Mutating an antibody against Tail protein X

Our target is bacterial Tail protein X: MTQAYLEHITKPGERWDLIAYRYYGNAKLLHHILKANPNMLCNPDRPVPLILEPGITLRIPVLEQAQIEAVRLPPWKQGAT

Our starting antibody Fv, with its heavy (HC) and light (LC) chains each numbered sequentially: VH: QVQLVQSGAEVKKPGSSVKVSCKASGGTDIIYYISWVRQAPGQGLEWMGWILVMLDITNYAQKFQGRVIITADESSNTAYMELNSLKSEDTAVYYCAKHTVLNDDYYSPGSYEIKQIWGQGTMVTVSS VL: DIVLTQTPLSLPVSLGDQASISCRSSQSLLDSDGNNYLHWYLQKPGQSPKLLIYKASNRASGVPDRFSGSGSGTDFTLKISRVEAEDLGVYFCSQSLNDNSKTFGAGTKLELK

Every structure and binding effect we discuss is computed, not measured.

1. With HC p.Lys115Arg + LC p.Tyr37Trp in place, predicted binding stays level. Neither lysine nor arginine at HC 115 keeps a steady hold on the target. At LC 37, tryptophan lies against target Arg46 just as tyrosine does, so the larger ring seems to add little. LC Asp33 also comes near the like charge of target Glu53. We keep the starting design.

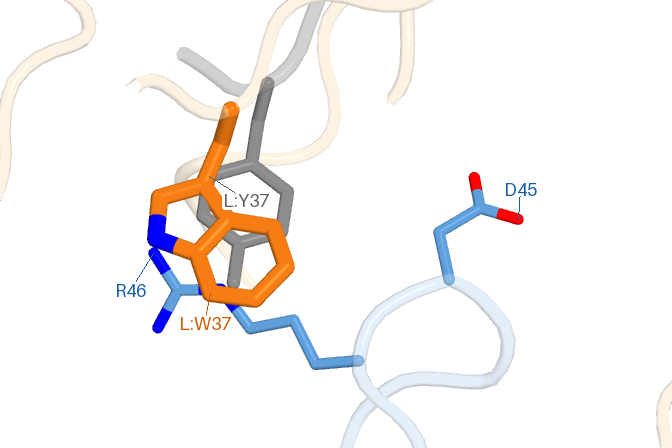
LC p.Tyr37Trp with target Asp45 and Arg46, showing the old side chain in gray, the new one in orange and the target residues in blue. In every panel, a dashed line is a polar contact in that particular model; the discussion ignores those that don't recur across predictions.

2. For the HC p.Tyr112Gln + LC p.Tyr37Asp candidate, the predicted strength of binding grows. HC 112 gives up its packing on target Pro49, and the short LC Asp37 only grazes target Arg46, but LC Asp33 gains a salt bridge to that arginine. A more acidic setting for the arginine may outweigh the lost packing, though we cannot separate the mutations. Both go into the running best.

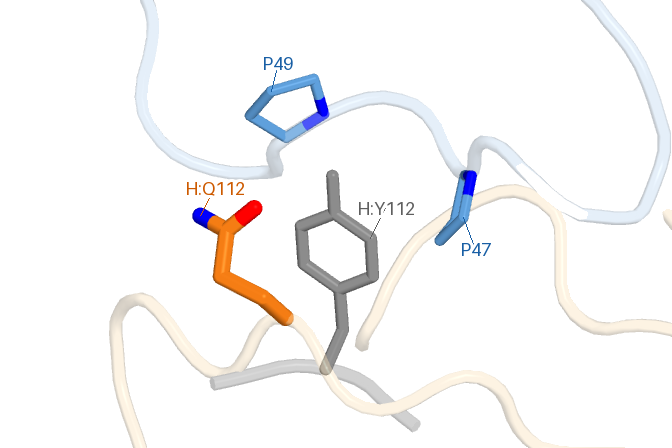
HC p.Tyr112Gln with target Pro47 and Pro49.

3. With HC p.Leu55Ile + HC p.Ile114Phe in place, the target is predicted to be engaged worse than by the running best. HC 55 still rests on target Lys35, while HC Phe114 reaches target Pro47 as well as Asp45. LC His39 loses its packing on target Asp45, LC Ser96 loses its hydrogen bond there, and the salt bridge to target Arg46 passes from LC Asp33 to LC Asp37. Perhaps the bulky ring disturbs this polar cluster. We keep neither mutation.

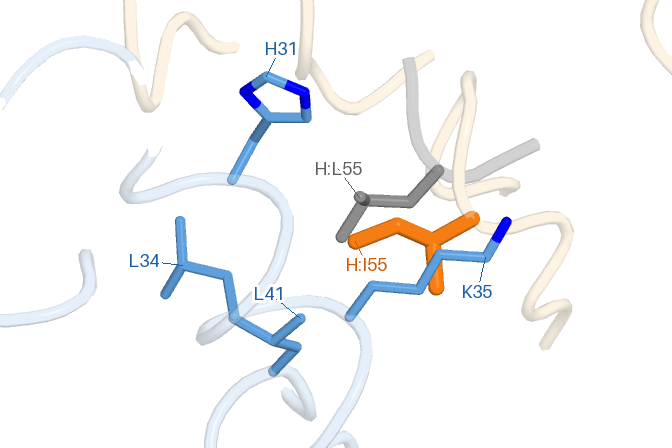
HC p.Leu55Ile with target His31, Leu34, Lys35 and Leu41.

4. With HC p.Ile30Val + LC p.Asp37Leu, computed binding falls. The shorter valine loses the isoleucine's contact with target His31. Leucine packs against target Arg46, which the aspartate only brushes, but offers no opposite charge. The binder also shifts, and HC Val101 loses its backbone hydrogen bond with target Val48. Either mutation could be responsible, and both are dropped.

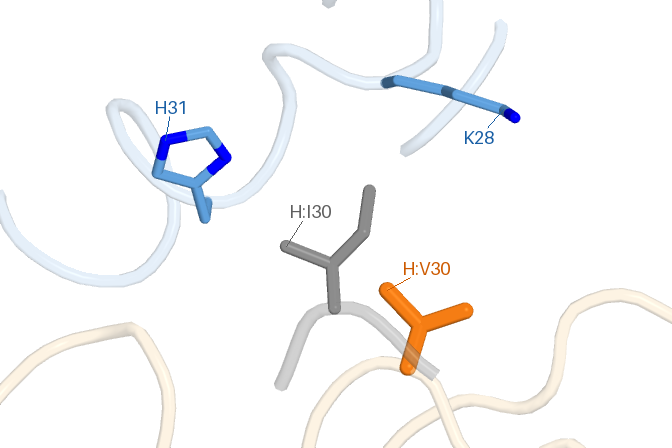
HC p.Ile30Val with target Lys28 and His31.

5. For the HC p.Leu55Ile + HC p.Val101Lys candidate, modelled binding strength grows. Where HC Leu55 meets only target Lys35, isoleucine also meets His31, Leu34 and Leu41, a partly hydrophobic helical surface. HC 101 trades its backbone hydrogen bond with target Val48 for packing on Pro47 and Pro49, which suits lysine's long hydrocarbon stem. The same isoleucine appears in candidate 3 without this broad contact, so its fit seems to depend on its company. We carry both forward.

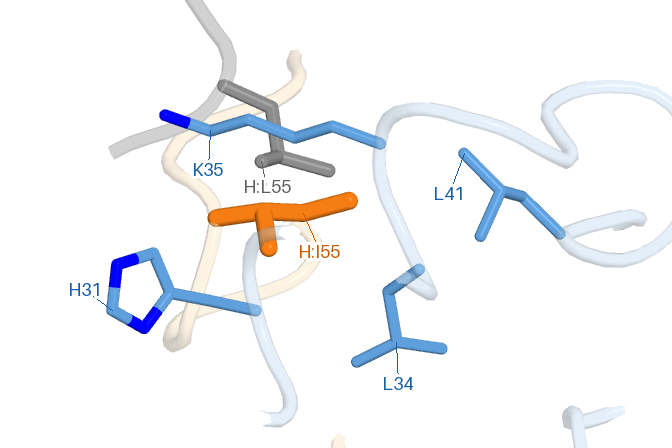
HC p.Leu55Ile beside target His31, Leu34, Lys35 and Leu41.

6. With HC p.Tyr106Trp + HC p.Gln112Lys in place, predicted engagement is far worse than with the running best. Unlike the tyrosine, which has no stable contact, HC Trp106 lies against target Trp16, Pro49 and Leu50 and hydrogen-bonds to the Val48 backbone. HC 112 goes from grazing target Glu53 to grazing Pro47. But the binder moves: HC Ile30 leaves target Leu50, and HC Ile31 leaves target Trp16 and Leu30. The new ring may compete for a patch those isoleucines already cover. We discard the pair.

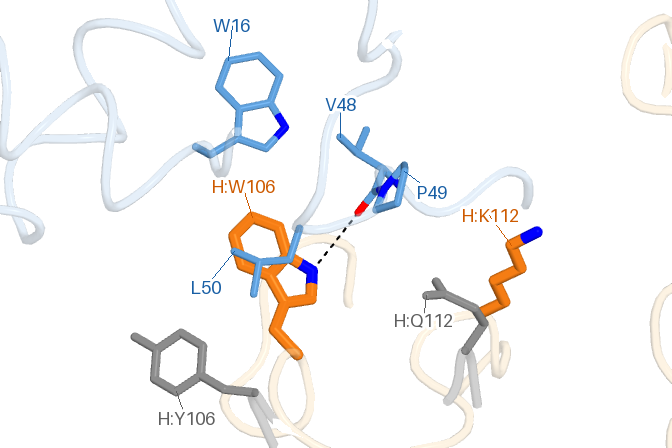
HC p.Tyr106Trp + HC p.Gln112Lys with target Trp16, Val48, Pro49 and Leu50, the old binder overlaid on the new pose.

7. With HC p.Ile55Trp + LC p.Asp31His, predicted binding falls sharply. The candidate cannot be placed reliably on the target, so we have no new contacts to read. Tryptophan may be too large for the isoleucine's place by target Leu34 and Leu41, and histidine removes the negative charge that pairs LC Asp31 with target Arg46. The running best stands.

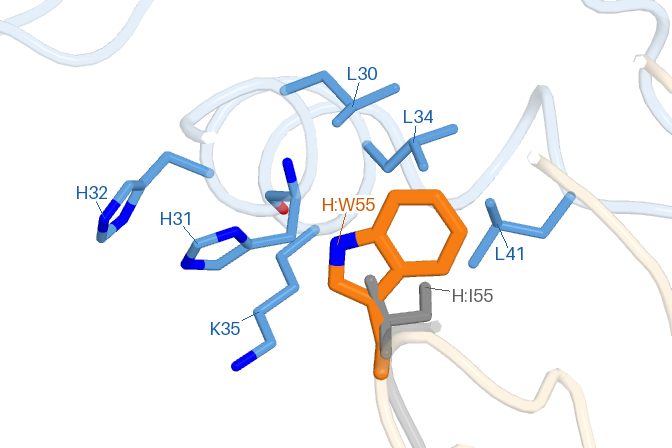
HC p.Ile55Trp overlaid on the earlier design's pose, with target Leu30, His31, His32, Leu34, Lys35 and Leu41.

8. For the HC p.Ile30Thr + HC p.Tyr106His candidate, the expected strength of binding shrinks greatly. HC Ile30 sits against target Leu30 and Leu50; the smaller, polar threonine holds neither, and neighbouring HC Ile31 loses target Leu30 too. HC 106 has no lasting contact before or after. Lost hydrophobic packing is the likelier cause, although this pair does not isolate it. Neither mutation stays.

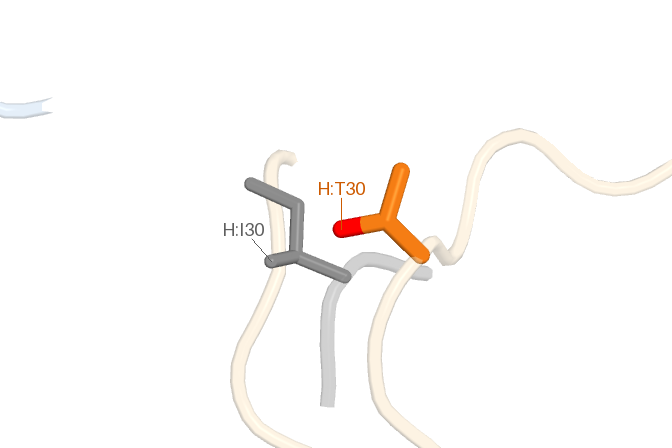
HC p.Ile30Thr, the old binder overlaid on the new pose, with no target residue near enough to draw.

9. With HC p.Leu102Glu in place, the target is predicted to be engaged better than by the running best. The leucine has no steady partner, whereas glutamate settles against target Leu50. HC Gln112 also gains packing on target Ile51 and a hydrogen bond to its backbone. No new salt bridge appears, so the benefit may come from a better seating of the CDR-H3 loop. Here a single mutation earns the credit, and we keep it.

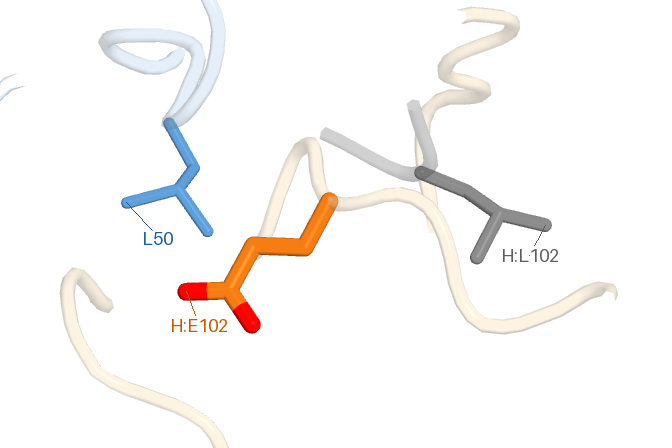
HC p.Leu102Glu with target Leu50.

10. With HC p.Leu52Ile + LC p.Lys102Arg, modelled binding falls. HC 52 still touches target Leu41, and LC 102 still forms a salt bridge with target Asp45. Both mutations preserve chemistry while changing shape, and the contacts do not explain the loss. We leave them behind.

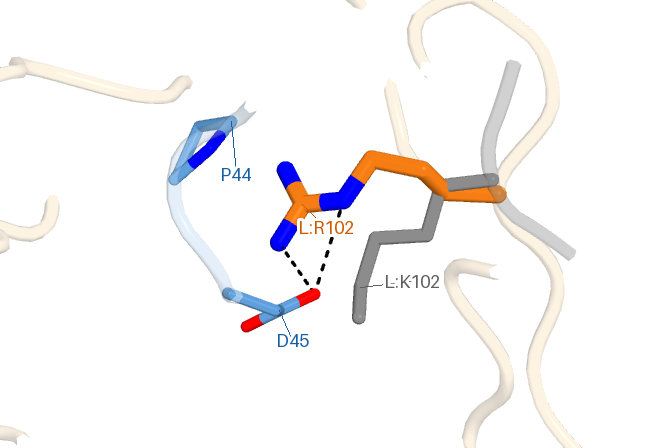
LC p.Lys102Arg with target Pro44 and Asp45.

11. For the LC p.Asp37Trp candidate, computed binding strength shrinks. In the running best, LC Asp37 now forms a salt bridge with target Arg46. Tryptophan replaces this with packing, and a new backbone hydrogen bond from LC Ser96 to the arginine does not make up the difference. This lone mutation suggests that charge pairing is worth more here than aromatic surface. The aspartate stays.

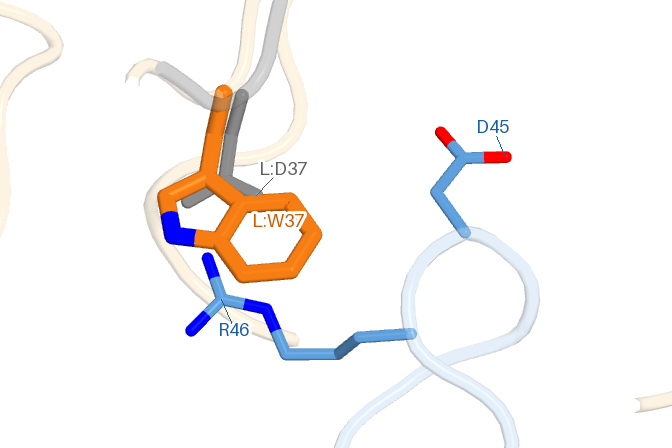
LC p.Asp37Trp with target Asp45 and Arg46.

12. With LC p.Ser96Asp + LC p.Asp99Glu in place, modelled engagement is worse than with the running best. LC Asp96 gains a salt bridge to target Arg46, but puts a negative charge beside target Asp45, where serine offers a hydrogen bond. At LC 99, aspartate touches target Cys42, hydrogen-bonds to Asn43 and pairs with Arg46; the longer glutamate merely brushes Asn43. Repulsion and poor fit may both contribute, and we drop the pair.

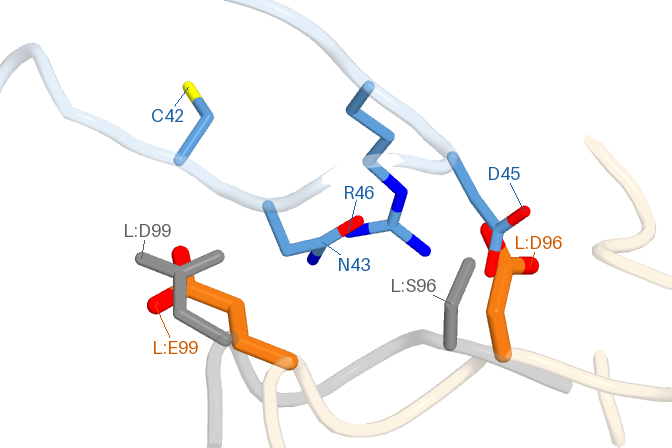
LC p.Ser96Asp + LC p.Asp99Glu with target Cys42, Asn43, Asp45 and Arg46.

13. With HC p.Ile55Met + LC p.Leu97Gly, predicted binding falls steeply. Methionine keeps target His31, Leu34 and Lys35 but misses Leu41. The backbone hydrogen bond of LC 97 switches from target Arg46 to Asn43, while LC Asp99 loses its packing on target Cys42 and its hydrogen bond to Asn43. Glycine's flexibility may unsettle the CDR-L3 loop, though methionine could share the blame. Neither is retained.

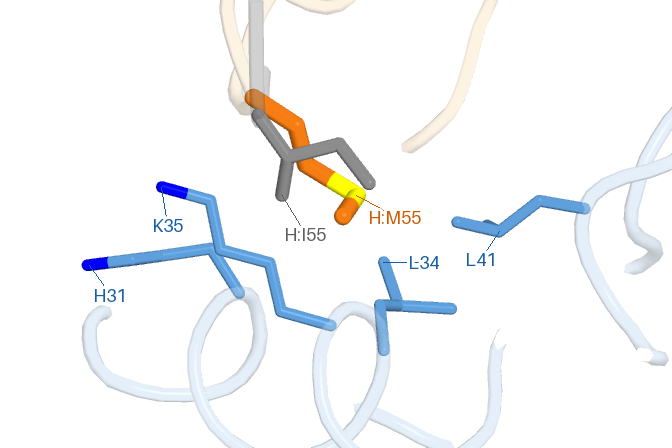
HC p.Ile55Met with target His31, Leu34, Lys35 and Leu41.

14. For the HC p.Ile30Leu candidate, the predicted strength of binding persists at about the same level. The side chain exchanges contact with target Leu50 for contact with target Asp17. Unlike valine and threonine, leucine still reaches the target, which suggests that hydrophobic size matters here more than branching. The running best keeps its isoleucine.

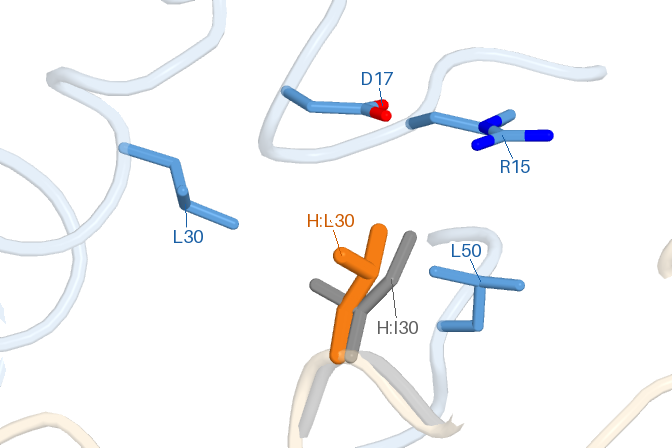
HC p.Ile30Leu with target Arg15, Asp17, Leu30 and Leu50.

15. With HC p.Ser35Asp + LC p.Asp99Gly in place, the target is expected to be engaged far worse than by the running best. HC 35 loses only a glancing contact with target Pro44. Glycine at LC 99, however, gives up the hydrogen bond to target Asn43 and the salt bridge to Arg46, and hardly reaches Cys42. Among other rearrangements, HC Ile55 lets go of target Leu41. Together with candidate 12, this points toward LC Asp99 as important, though it is not changed alone in either. We keep neither mutation.

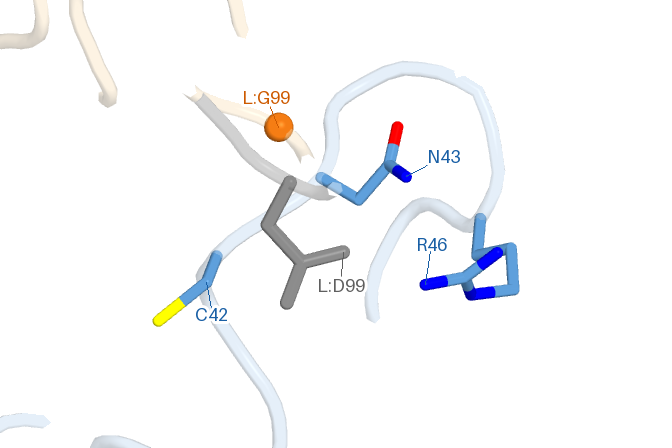
LC p.Asp99Gly with target Cys42, Asn43 and Arg46.

16. With HC p.His99Arg + HC p.Ile114Val, computed binding falls a long way. Arginine gains a salt bridge to target Asp45, but forfeits the histidine's packing on target Pro44 and hydrogen bond to that proline's backbone. The shorter valine loses target Pro47. HC Lys101 also leaves target Pro49, and HC Gln112 leaves target Ile51. A new charge pair apparently cannot repay losses all along this loop. The running best is unchanged.

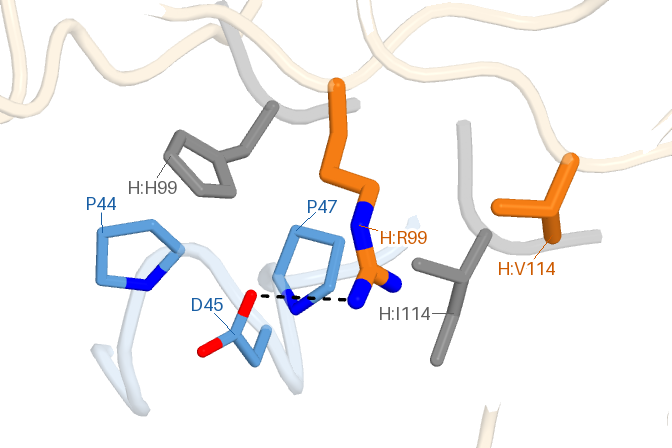
HC p.His99Arg + HC p.Ile114Val with target Pro44, Asp45 and Pro47.

17. For the HC p.Ile57Lys + HC p.Thr100Ser candidate, predicted binding strength grows. Lysine lies against target Leu41, which isoleucine scarcely reaches, while HC 100 only skims target Pro47 either way. HC Gln116 loses a hydrogen bond to target Asp45. Lysine's longer reach is a plausible source of the gain, but the serine may contribute too. We keep both.

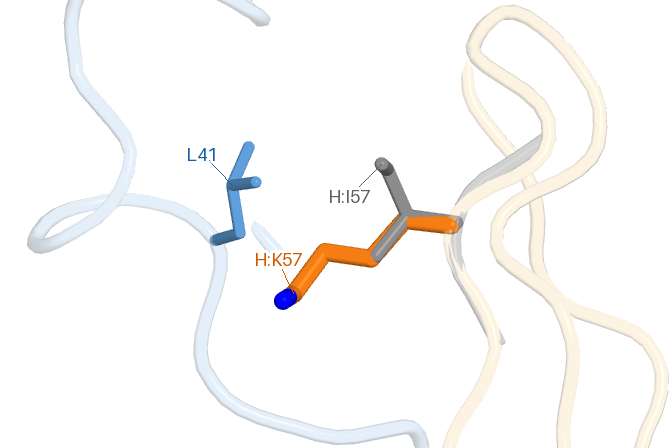
HC p.Ile57Lys with target Leu41.

Candidate 17 is our overall best, with a confidently modelled interface and far better predicted binding than the start. It carries HC p.Leu55Ile + HC p.Ile57Lys + HC p.Thr100Ser + HC p.Val101Lys + HC p.Leu102Glu + HC p.Tyr112Gln + LC p.Tyr37Asp.

Here is its sequence: VH: QVQLVQSGAEVKKPGSSVKVSCKASGGTDIIYYISWVRQAPGQGLEWMGWILVMIDKTNYAQKFQGRVIITADESSNTAYMELNSLKSEDTAVYYCAKHSKENDDYYSPGSQEIKQIWGQGTMVTVSS VL: DIVLTQTPLSLPVSLGDQASISCRSSQSLLDSDGNNDLHWYLQKPGQSPKLLIYKASNRASGVPDRFSGSGSGTDFTLKISRVEAEDLGVYFCSQSLNDNSKTFGAGTKLELK

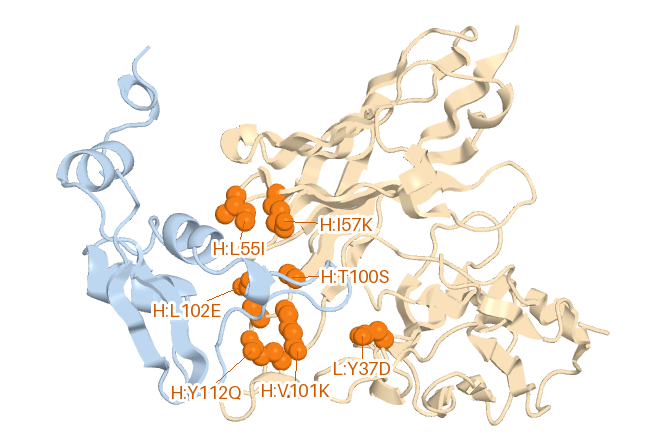
The whole final complex, with the target in pale blue, the binder in pale orange and the side chains that differ from the start as orange spheres.

So what does this target want? Along its loop from Cys42 to Arg46, the predictions favor precisely placed polar partners. Target Arg46 takes aspartates at LC 31, 37 and 99, the last also bonding to target Asn43. Next door, target Asp45 takes a positive charge from LC Lys102 and a hydrogen bond from the small, neutral LC Ser96.

On the target's hydrophobic surface, they favor medium-sized aliphatic side chains: isoleucine or leucine at HC 30, HC Ile31 against target Trp16, Leu30 and Leu34, and HC Leu52 and HC Ile55 against target Leu41, joined by the long HC Lys57. Along the target's proline-rich stretch from Pro44 to Ile51, they favor packing combined with hydrogen bonds to the backbone, supplied by HC Tyr33, HC His99, HC Lys101 and HC Gln112, with further packing from HC Glu102 and HC Ile114.

The warnings come mostly from paired mutations, so they are less certain. The predictions disfavor removing or lengthening the acids around target Arg46, placing an acid beside target Asp45, shrinking HC 30, and putting glycine into CDR-L3. They also disfavor larger rings at HC 55, 106 and 114, and arginine at HC 99: a new contact appears to be a poor bargain when it displaces the ones around it.